Researcher: What is the target, and where does the binder sit?

Modeller: It is a carboxypeptidase regulatory-like domain-containing protein from Blastopirellula. The site is a face of beta strands, bordered by loops that carry several charged side chains. Structures and outcomes here are model predictions, and experiments might show different binding effects.

Researcher: The target sequence is: MLLCAAVIVGLGAGCAGRNSNYPELAEVTGAVTVNGKPVENVSIMFDPESGGHASHGLTDAAGKFRLKYTGSTHGAELGPHKVTFIYGDADGPADVLPRKYADQTSSMNAEVTQEGPNEFTFDLKGK

The starting design, an 85-residue helical minibinder, is: SVDPSEDYREALKNPEGYIFIVKAYPRYIKEAKKEYRRLKKEAEEKKATEKDKEKVQEAKENVAFYKMILYLSKVNMPKEVKQNL

Backbone model:
């Protein structure tokens, strides 16, 4: 199976790089709170409105996340994104998020810029 | 190697992709959870370096990513595809 994503920019003279036509990316970090409290294990997807590739993150024990674009590459495409939250727990409690976020019924928006900083704080509210 | 985020988008251009994800990803999640638990236990049993902590976090993120894609695939699966599961 031939995969364009597996061809990350070939370096060096004479190397025929595969198509390395990834859009410009910017680092994205942030934090998630639920009713004002940091929450671990929230899965976040930034889906670019342009129709490009989504980026994914997971909050740590401090409620902070960093987006990953592809397996070894961090960041997100520039421009507006629709942001989706679900509970992404490996071992934690199942009902940490208010239901509207766990069912993808809410949307939030974020603009990723080349200049940055792209640090986003999301406070998810509800019961 | 195949990037799951690119697999996800390319796979979901066809009905077979939804079926593949729904049938294969539970096993991928199970294996990813095993690796996460293994790395977490190793890190707890020794003085973890920053690199060890990054591996644990990365493994945890892999579990969450597979779960996100499985969830989205189930939620977004066309009605006629669901009938063929």
């Amino acid at each position: 199976m031939l995969l364009c994503a597996a061809v990350i920019v070939g370096l060096g003279a004479g190397c025929a790089g595969r198509n390395s036509n990834y859009p410009e990316l910017a680092e994205v970090t942030g934090a998630v709170t639920v009713n004002g409290k940091p929450v671990e294990n929230v899965s976040i997807m930034f889906d670019p409105e342009s129709g490009g590739h989504a980026s994914h993150g997971l909050t740590d024990a401090a409620g902070k996340f960093r987006l990953k674009y592809t397996g070894s590459t961090h960041g997100a495409e520039l421009g507006p994104h629709k942001v989706t939250f679900i509970y992404g727990d490996a071992d934690g409690p199942a009902d940490v998020l208010p239901r509207k976020y766990a069912d993808q019924t809410s949307s939030m928006n974020a603009e990723v810029t080349q200049e940055g900083p792209n640090e986003f704080t999301f406070d998810l509210k509800g019961k | 190697s195949v990037d799951p985020s690119e697999d996800y988008r390319e796979a979901l251009k066809n009905p077979e992709g939804y079926i593949f994800i729904v049938k294969a990803y539970p096993r991928y999640i199970k294996e990813a959870k095993k690796e996460y638990r293994r790395l977490k236990k190793e890190a707890e049993e020794k003085k973890a370096t920053e690199k060890d902590k990054e591996k644990v976090q990365e493994a945890k993120e892999n579990v969450a990513f597979y779960k996100m894609i499985l969830y989205l695939s189930k939620v977004n699966m066309p009605k006629e595809v669901k009938q063929n599961l």

How do they meet?

Modeller: Binder helix 3 crosses the strands, with Met68 among target Ser43, Ile44, Met45, His56 and Ile86. Helix 2 meets target Ala90 and Asp91, and helix 1 reaches target His53. Each candidate is compared with the working design, the best so far.

Researcher: What does p.Tyr36Asn/p.Ile69Met do?

Modeller: Predicted binding is weaker. In helix 2, Tyr36 rests against target Ala90, while the shorter Asn makes no lasting contact, and neighboring Arg37 loses its salt bridge to target Asp91. Position 69 in helix 3 only grazes target Met45 either way. A looser hold on the loop may be responsible, though neither replacement is tested alone.

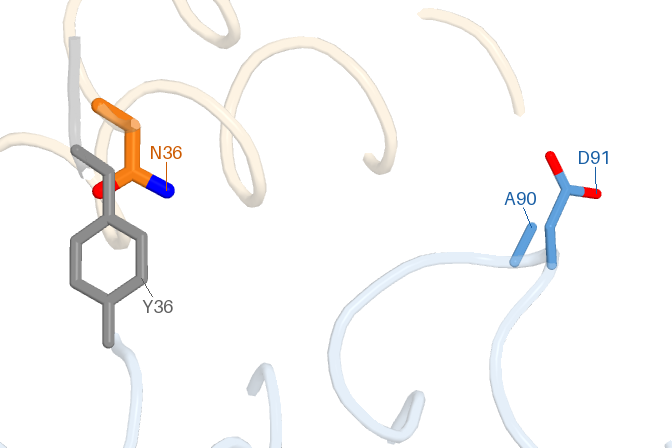
The p.Tyr36Asn replacement near target Ala90 and Asp91, with the old side chain gray, the new one orange and target residues blue. Dashes in these pictures mark polar contacts in a single prediction; the text goes by what most predictions agree on, which may be fewer bonds.

Researcher: And p.Leu72Ile?

Modeller: It underperforms in silico. Both side chains lie against target Met45 from helix 3, so the contacts leave the difference unexplained.

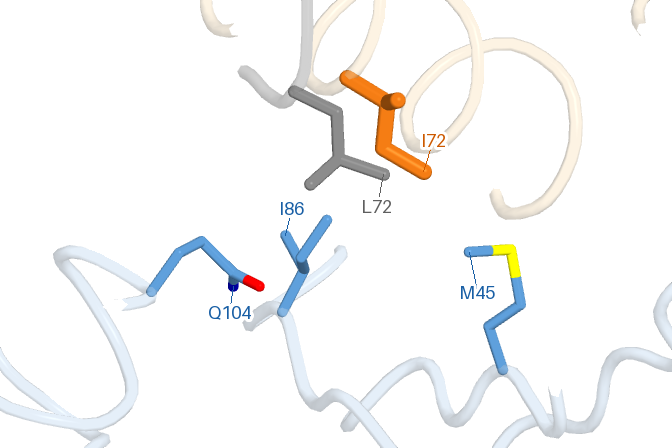
The p.Leu72Ile replacement with target Met45, Ile86 and Gln104.

Researcher: How does p.Asp3Ser fare?

Modeller: Predicted affinity rises, and this becomes the working design. Asp3, in the binder's N-terminal loop, touches target Thr70 and hydrogen-bonds to the backbone of target Gly71. The uncharged Ser keeps neither contact. Those interactions appear dispensable, but their loss doesn't explain the gain.

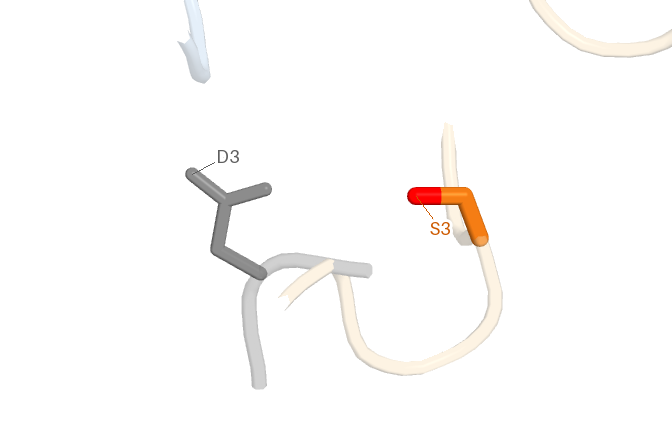
The p.Asp3Ser replacement, with the old binder overlaid on the new pose and no target residue near enough to draw.

Researcher: What about p.Lys60Leu/p.Leu72Arg?

Modeller: Predicted binding is far weaker. In helix 3, Lys60 forms a salt bridge with target Glu40 and a hydrogen bond with target Asn41; Leu retains only the contact with target Leu58. Arg72 trades nonpolar contact with target Met45 for a salt bridge to target Asp47, and binder Val63 leaves target Ala90. Either replacement could be costly, since each gives up a chemically well-matched partner.

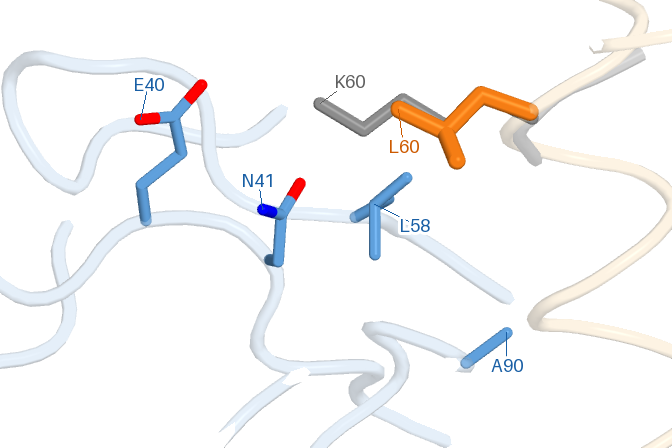
The p.Lys60Leu replacement with target Glu40, Asn41, Leu58 and Ala90.

Researcher: What happens with p.Leu72Val?

Modeller: Predicted affinity is essentially unchanged, so Leu stays. The smaller Val only brushes target Met45 and Thr84, while binder Lys33 and Lys67 gain contacts around target Gly92, Pro93 and Pro98, perhaps compensating. Val is beta-branched like Ile, so branching alone cannot account for the Ile result.

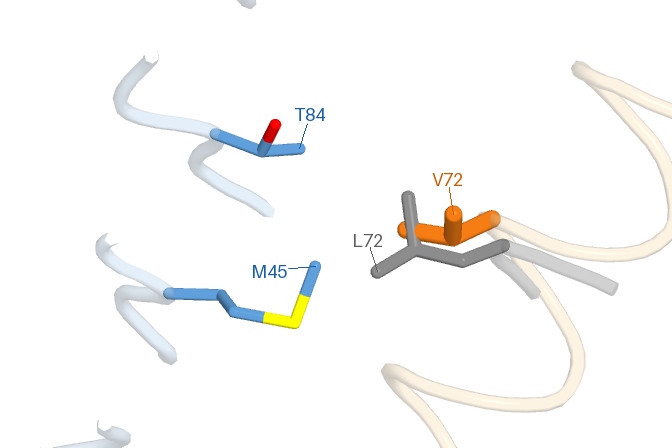
The p.Leu72Val replacement with target Met45 and Thr84.

Researcher: And p.Glu6Val/p.Leu12Lys/p.Leu70Ile?

Modeller: This candidate outperforms in silico and becomes the working design. In helix 1, Lys12 forms a salt bridge with target Asp47, where Leu had no stable partner. Position 6 swaps a faint contact with target Thr70 for one with target His53, and position 70 in helix 3 stays uninvolved.

The pose shifts too: binder Ser5 meets target His53 and the Ala54 backbone, binder Tyr8 reaches target Met45, and binder Met68 leaves target His56. Better anchoring of helix 1 is a plausible cause, but the replacements share the credit.

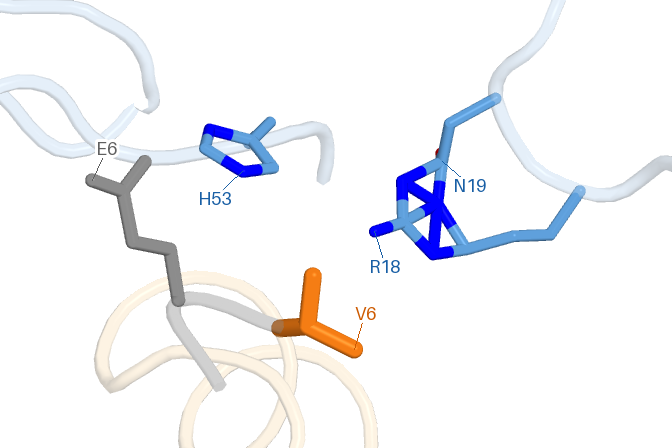
The p.Glu6Val replacement near target Arg18, Asn19 and His53, with the old binder overlaid on the new pose.

Researcher: What comes of p.Arg9Ile/p.Phe65Leu/p.Tyr71Phe?

Modeller: Predicted binding is about the same, and the working design stands. Ile9 keeps Arg's contact with target Gly52 and adds target His53. In helix 3, Leu65 meets target His56 as Phe did. Phe71 lacks the hydroxyl that bonds to the backbone of target Ala102, but its ring touches that residue and target Thr84. Binder Ser5 also loses its backbone hydrogen bond, so added nonpolar contact may just offset the polar losses.

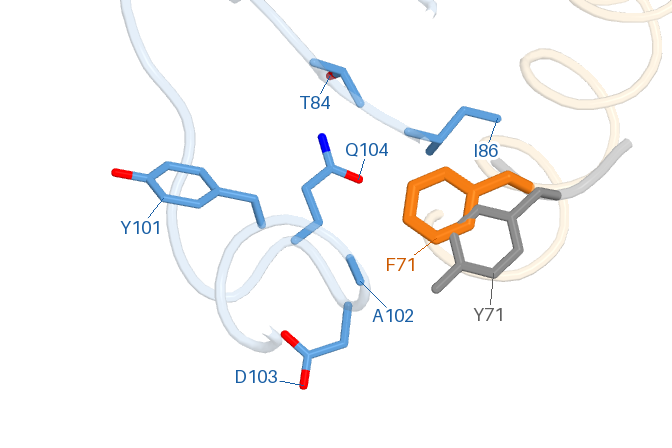
The p.Tyr71Phe replacement with target Thr84, Ile86, Ala102 and Gln104.

Researcher: How about p.Val6Glu/p.Leu72Val?

Modeller: The pair is computed to be favorable, and both are carried forward. The restored Glu6 hydrogen-bonds to target His53, which Val only skimmed. Binder Arg9 also bonds to that histidine and reaches target Gly51. Val72 keeps target Met45 and exchanges target Gln104 for Thr84, although binder Ser5, Lys33 and Tyr71 each give up a contact. Since Val72 alone was neutral earlier, the polar bonds to His53 are an attractive explanation, but the background has changed since then.

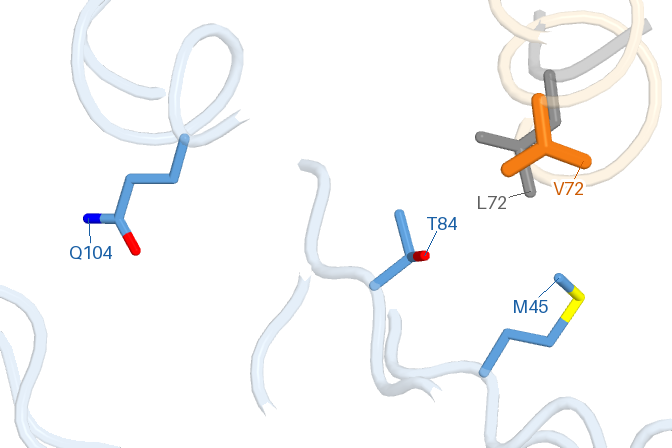
The p.Leu72Val replacement with target Met45, Thr84 and Gln104.

Researcher: What is the effect of p.Ser5Val/p.Arg37Lys/p.Glu58Ile?

Modeller: Predicted affinity falls. Val5 still touches target His53, but nearby Arg9 loses target Gly51. Lys37 keeps Arg's charge without keeping its salt bridge to target Asp91, and in helix 3, uncharged Ile58 cannot pair with target Lys68 as Glu does. The cost could lie in helix 1, the lost bridges or both.

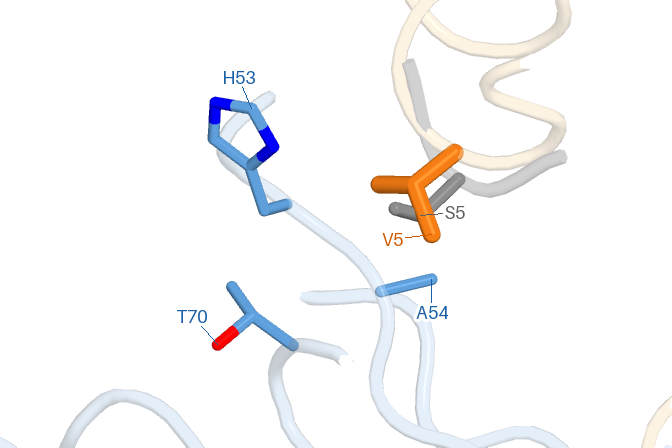
The p.Ser5Val replacement with target His53, Ala54 and Thr70.

Researcher: And p.Ala64Lys/p.Met68Arg?

Modeller: This is computed to be strongly unfavorable, and no reliable binding arrangement emerges. Ala64 sits against target Leu58, and Met68 nestles in the middle of the strand face among target Met45, Phe85, Ile86 and their neighbors. Burying long, charged side chains on this largely nonpolar surface is probably costly, though the new contacts are unknown.

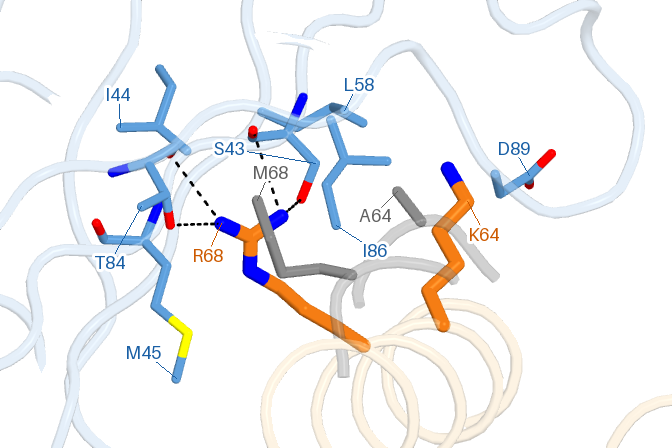
The p.Ala64Lys/p.Met68Arg replacements with target Ser43, Met45, Leu58 and Ile86.

Researcher: What does p.Tyr71Thr give?

Modeller: Predicted binding holds level, so Tyr stays. Thr retains target Ile86 but not Thr84. Binder Val75 gains target Gln104, while binder Val72 loses target Thr84 and binder Lys40 loses its bridge to target Asp91. An aromatic ring seems optional here.

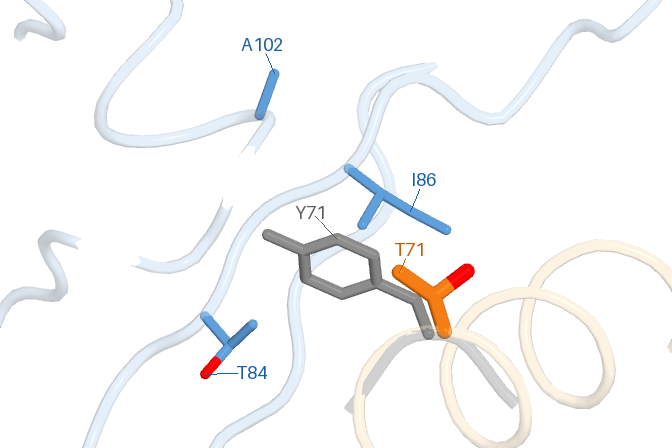
The p.Tyr71Thr replacement with target Thr84, Ile86 and Ala102.

Researcher: What about p.Arg37Ala/p.Glu58Trp?

Modeller: The pair is computed to be neutral and is not kept. The salt bridges from these positions to target Asp91 and Lys68 disappear, with Trp only brushing the lysine. Binder Tyr36, Lys40 and Val63 also let go of target Ala90 or Asp91. These contacts appear expendable, which points toward Val5 in the earlier candidate that lost the same bridges, without proving it responsible.

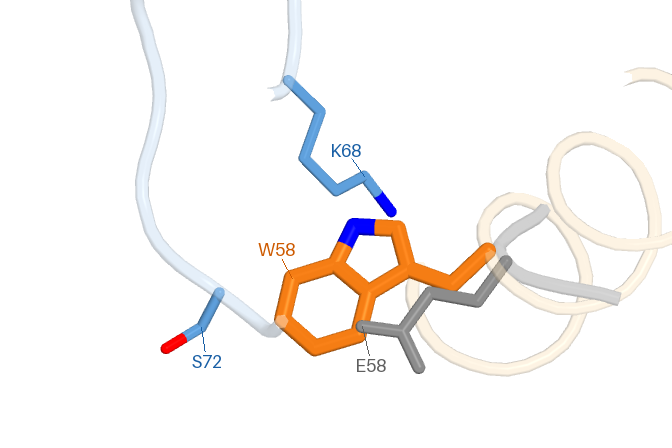
The p.Glu58Trp replacement with target Lys68 and Ser72.

Researcher: How does p.Lys67Arg compare?

Modeller: Predicted affinity hardly moves, and Lys remains. From helix 3, both side chains hydrogen-bond to the backbone of target Asp89 and Gly92, though Arg loses contact with target Ala94. Either positive donor seems to suit this loop.

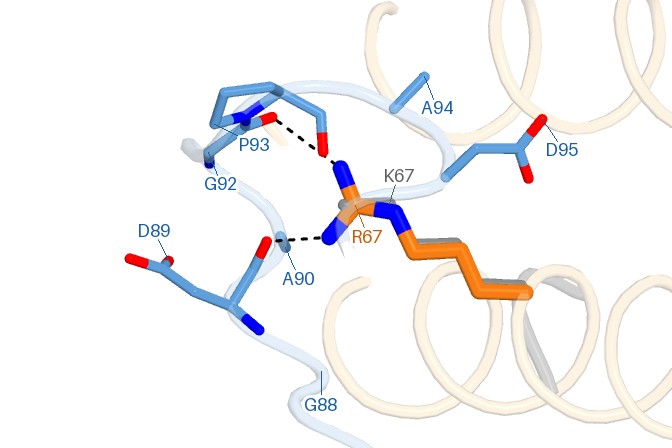
The p.Lys67Arg replacement with target Asp89, Gly92 and Ala94.

Researcher: And p.Ser5Tyr/p.Gln83Glu?

Modeller: It underperforms in silico by a wide margin. Tyr5 extends beyond target His53 to Ala54, Tyr69 and Thr70, and bonds to the backbone of target Lys68. Binder Tyr8, Lys12 and Lys33 gain contacts too. However, binder Glu6 and Arg9 lose their hydrogen bonds to target His53, and Arg9 leaves target Gly51. The bulky ring may displace interactions more valuable than those it adds. Position 83, in helix 4, has no lasting contact either way, but its new charge could matter.

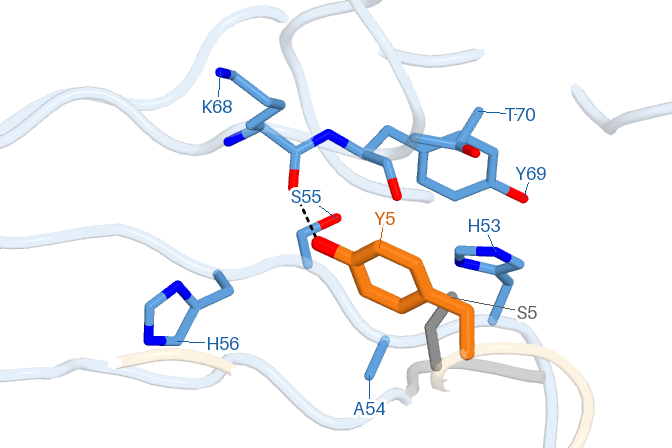
The p.Ser5Tyr replacement with target His53, Ala54, Lys68, Tyr69 and Thr70.

Researcher: What happens with p.Tyr71Gln?

Modeller: Predicted binding is comparable, and Tyr is retained. Like Thr, Gln keeps target Ile86 and drops Thr84, while binder Val75 reaches target Gln104. Binder Tyr36, Lys40 and Lys60 lose contacts as well, including the Lys60 bridge to target Glu40, so that bridge alone may not be decisive.

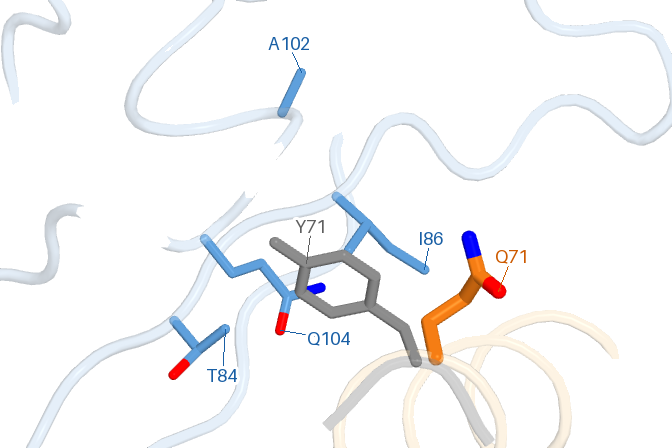
The p.Tyr71Gln replacement with target Thr84, Ile86, Ala102 and Gln104.

Researcher: And p.Ala64Gln?

Modeller: It performs about equally in silico, leaving Ala in place. Gln keeps target Leu58, reaches target Ala90 and bonds to the backbone of target Gly88. Binder Lys33 and Tyr71 gain contacts, while Arg9 loses target Gly51. There seems to be room here, so size at position 64 is unlikely to explain the p.Ala64Lys/p.Met68Arg result by itself.

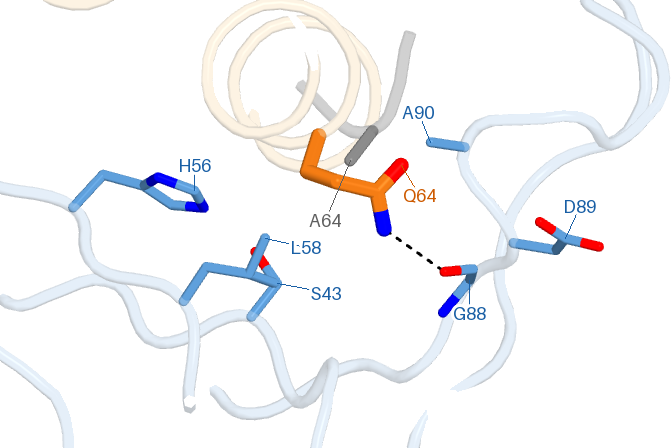
The p.Ala64Gln replacement with target Leu58, Gly88 and Ala90.

Researcher: What about p.Tyr8Ile/p.Lys33Trp/p.Lys60Asn?

Modeller: The combination is computed to be unfavorable. Ile8 loses Tyr's contact with target Met45. Trp33 in helix 2 settles against target Ala90 and Asp91, where Lys only grazed the loop. Asn60 keeps target Asn41 and Leu58 but cannot form the salt bridge to target Glu40. Binder Ser5 regains its backbone bond, yet Glu6 and Arg9 again lose their bonds to target His53. A disturbed helix 1 is one possible cause.

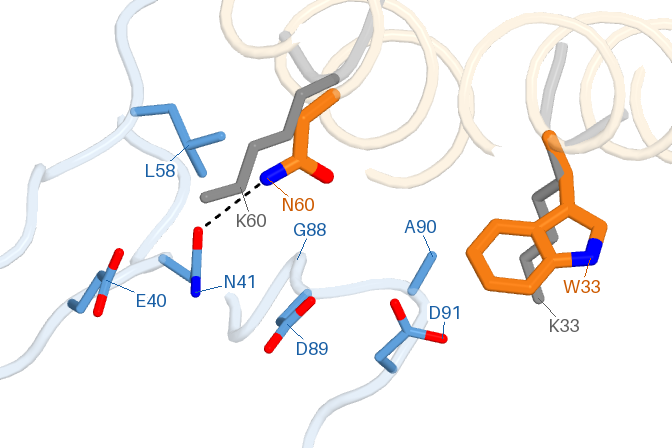
The p.Lys33Trp/p.Lys60Asn replacements with target Glu40, Asn41, Leu58, Ala90 and Asp91.

Researcher: Which design is best overall?

Modeller: It carries p.Asp3Ser/p.Leu12Lys/p.Leu70Ile/p.Leu72Val, with Glu6 restored. Its predicted binding is far stronger than the starting design's, and its interface is modelled with confidence.

The sequence is: SVSPSEDYREAKKNPEGYIFIVKAYPRYIKEAKKEYRRLKKEAEEKKATEKDKEKVQEAKENVAFYKMIIYVSKVNMPKEVKQNL

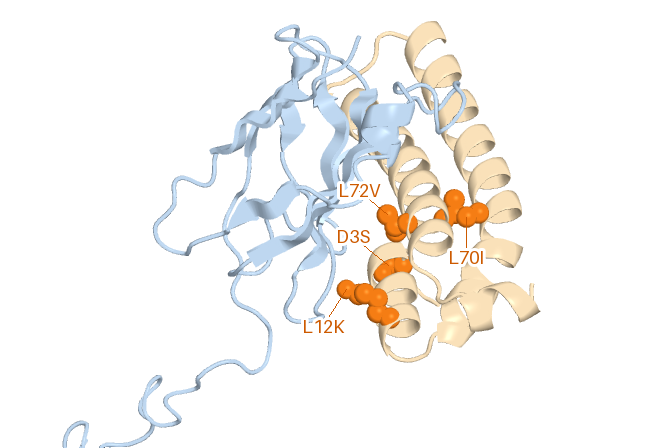
The final complex, with the target pale blue, the binder pale orange and side chains that differ from the start as orange spheres.

Researcher: What does this target want from a binder?

Modeller: The predictions favor a nonpolar center on helix 3: Met68 on the strands, Ala64 or Gln64 by target Leu58, and Val72 or Leu72 against target Met45. On helix 1, they favor a small Ser5, Glu6 and Arg9 hydrogen-bonding to target His53, Tyr8 against target Met45, and Lys12 pairing with target Asp47. Lys60 suits target Glu40 and Asn41, and Lys or Arg at 67 suits the loop backbone. Binder position 71 is tolerant, and the salt bridges from 37 and 58 look optional.

The predictions argue against Ile72, charged residues at 64, 68 or 72, larger residues at 5, and giving up Lys60 or Tyr36, although all but the first rest on combined replacements. Extra contacts do not reliably raise predicted affinity, particularly when the hydrogen bonds to target His53 are lost in exchange.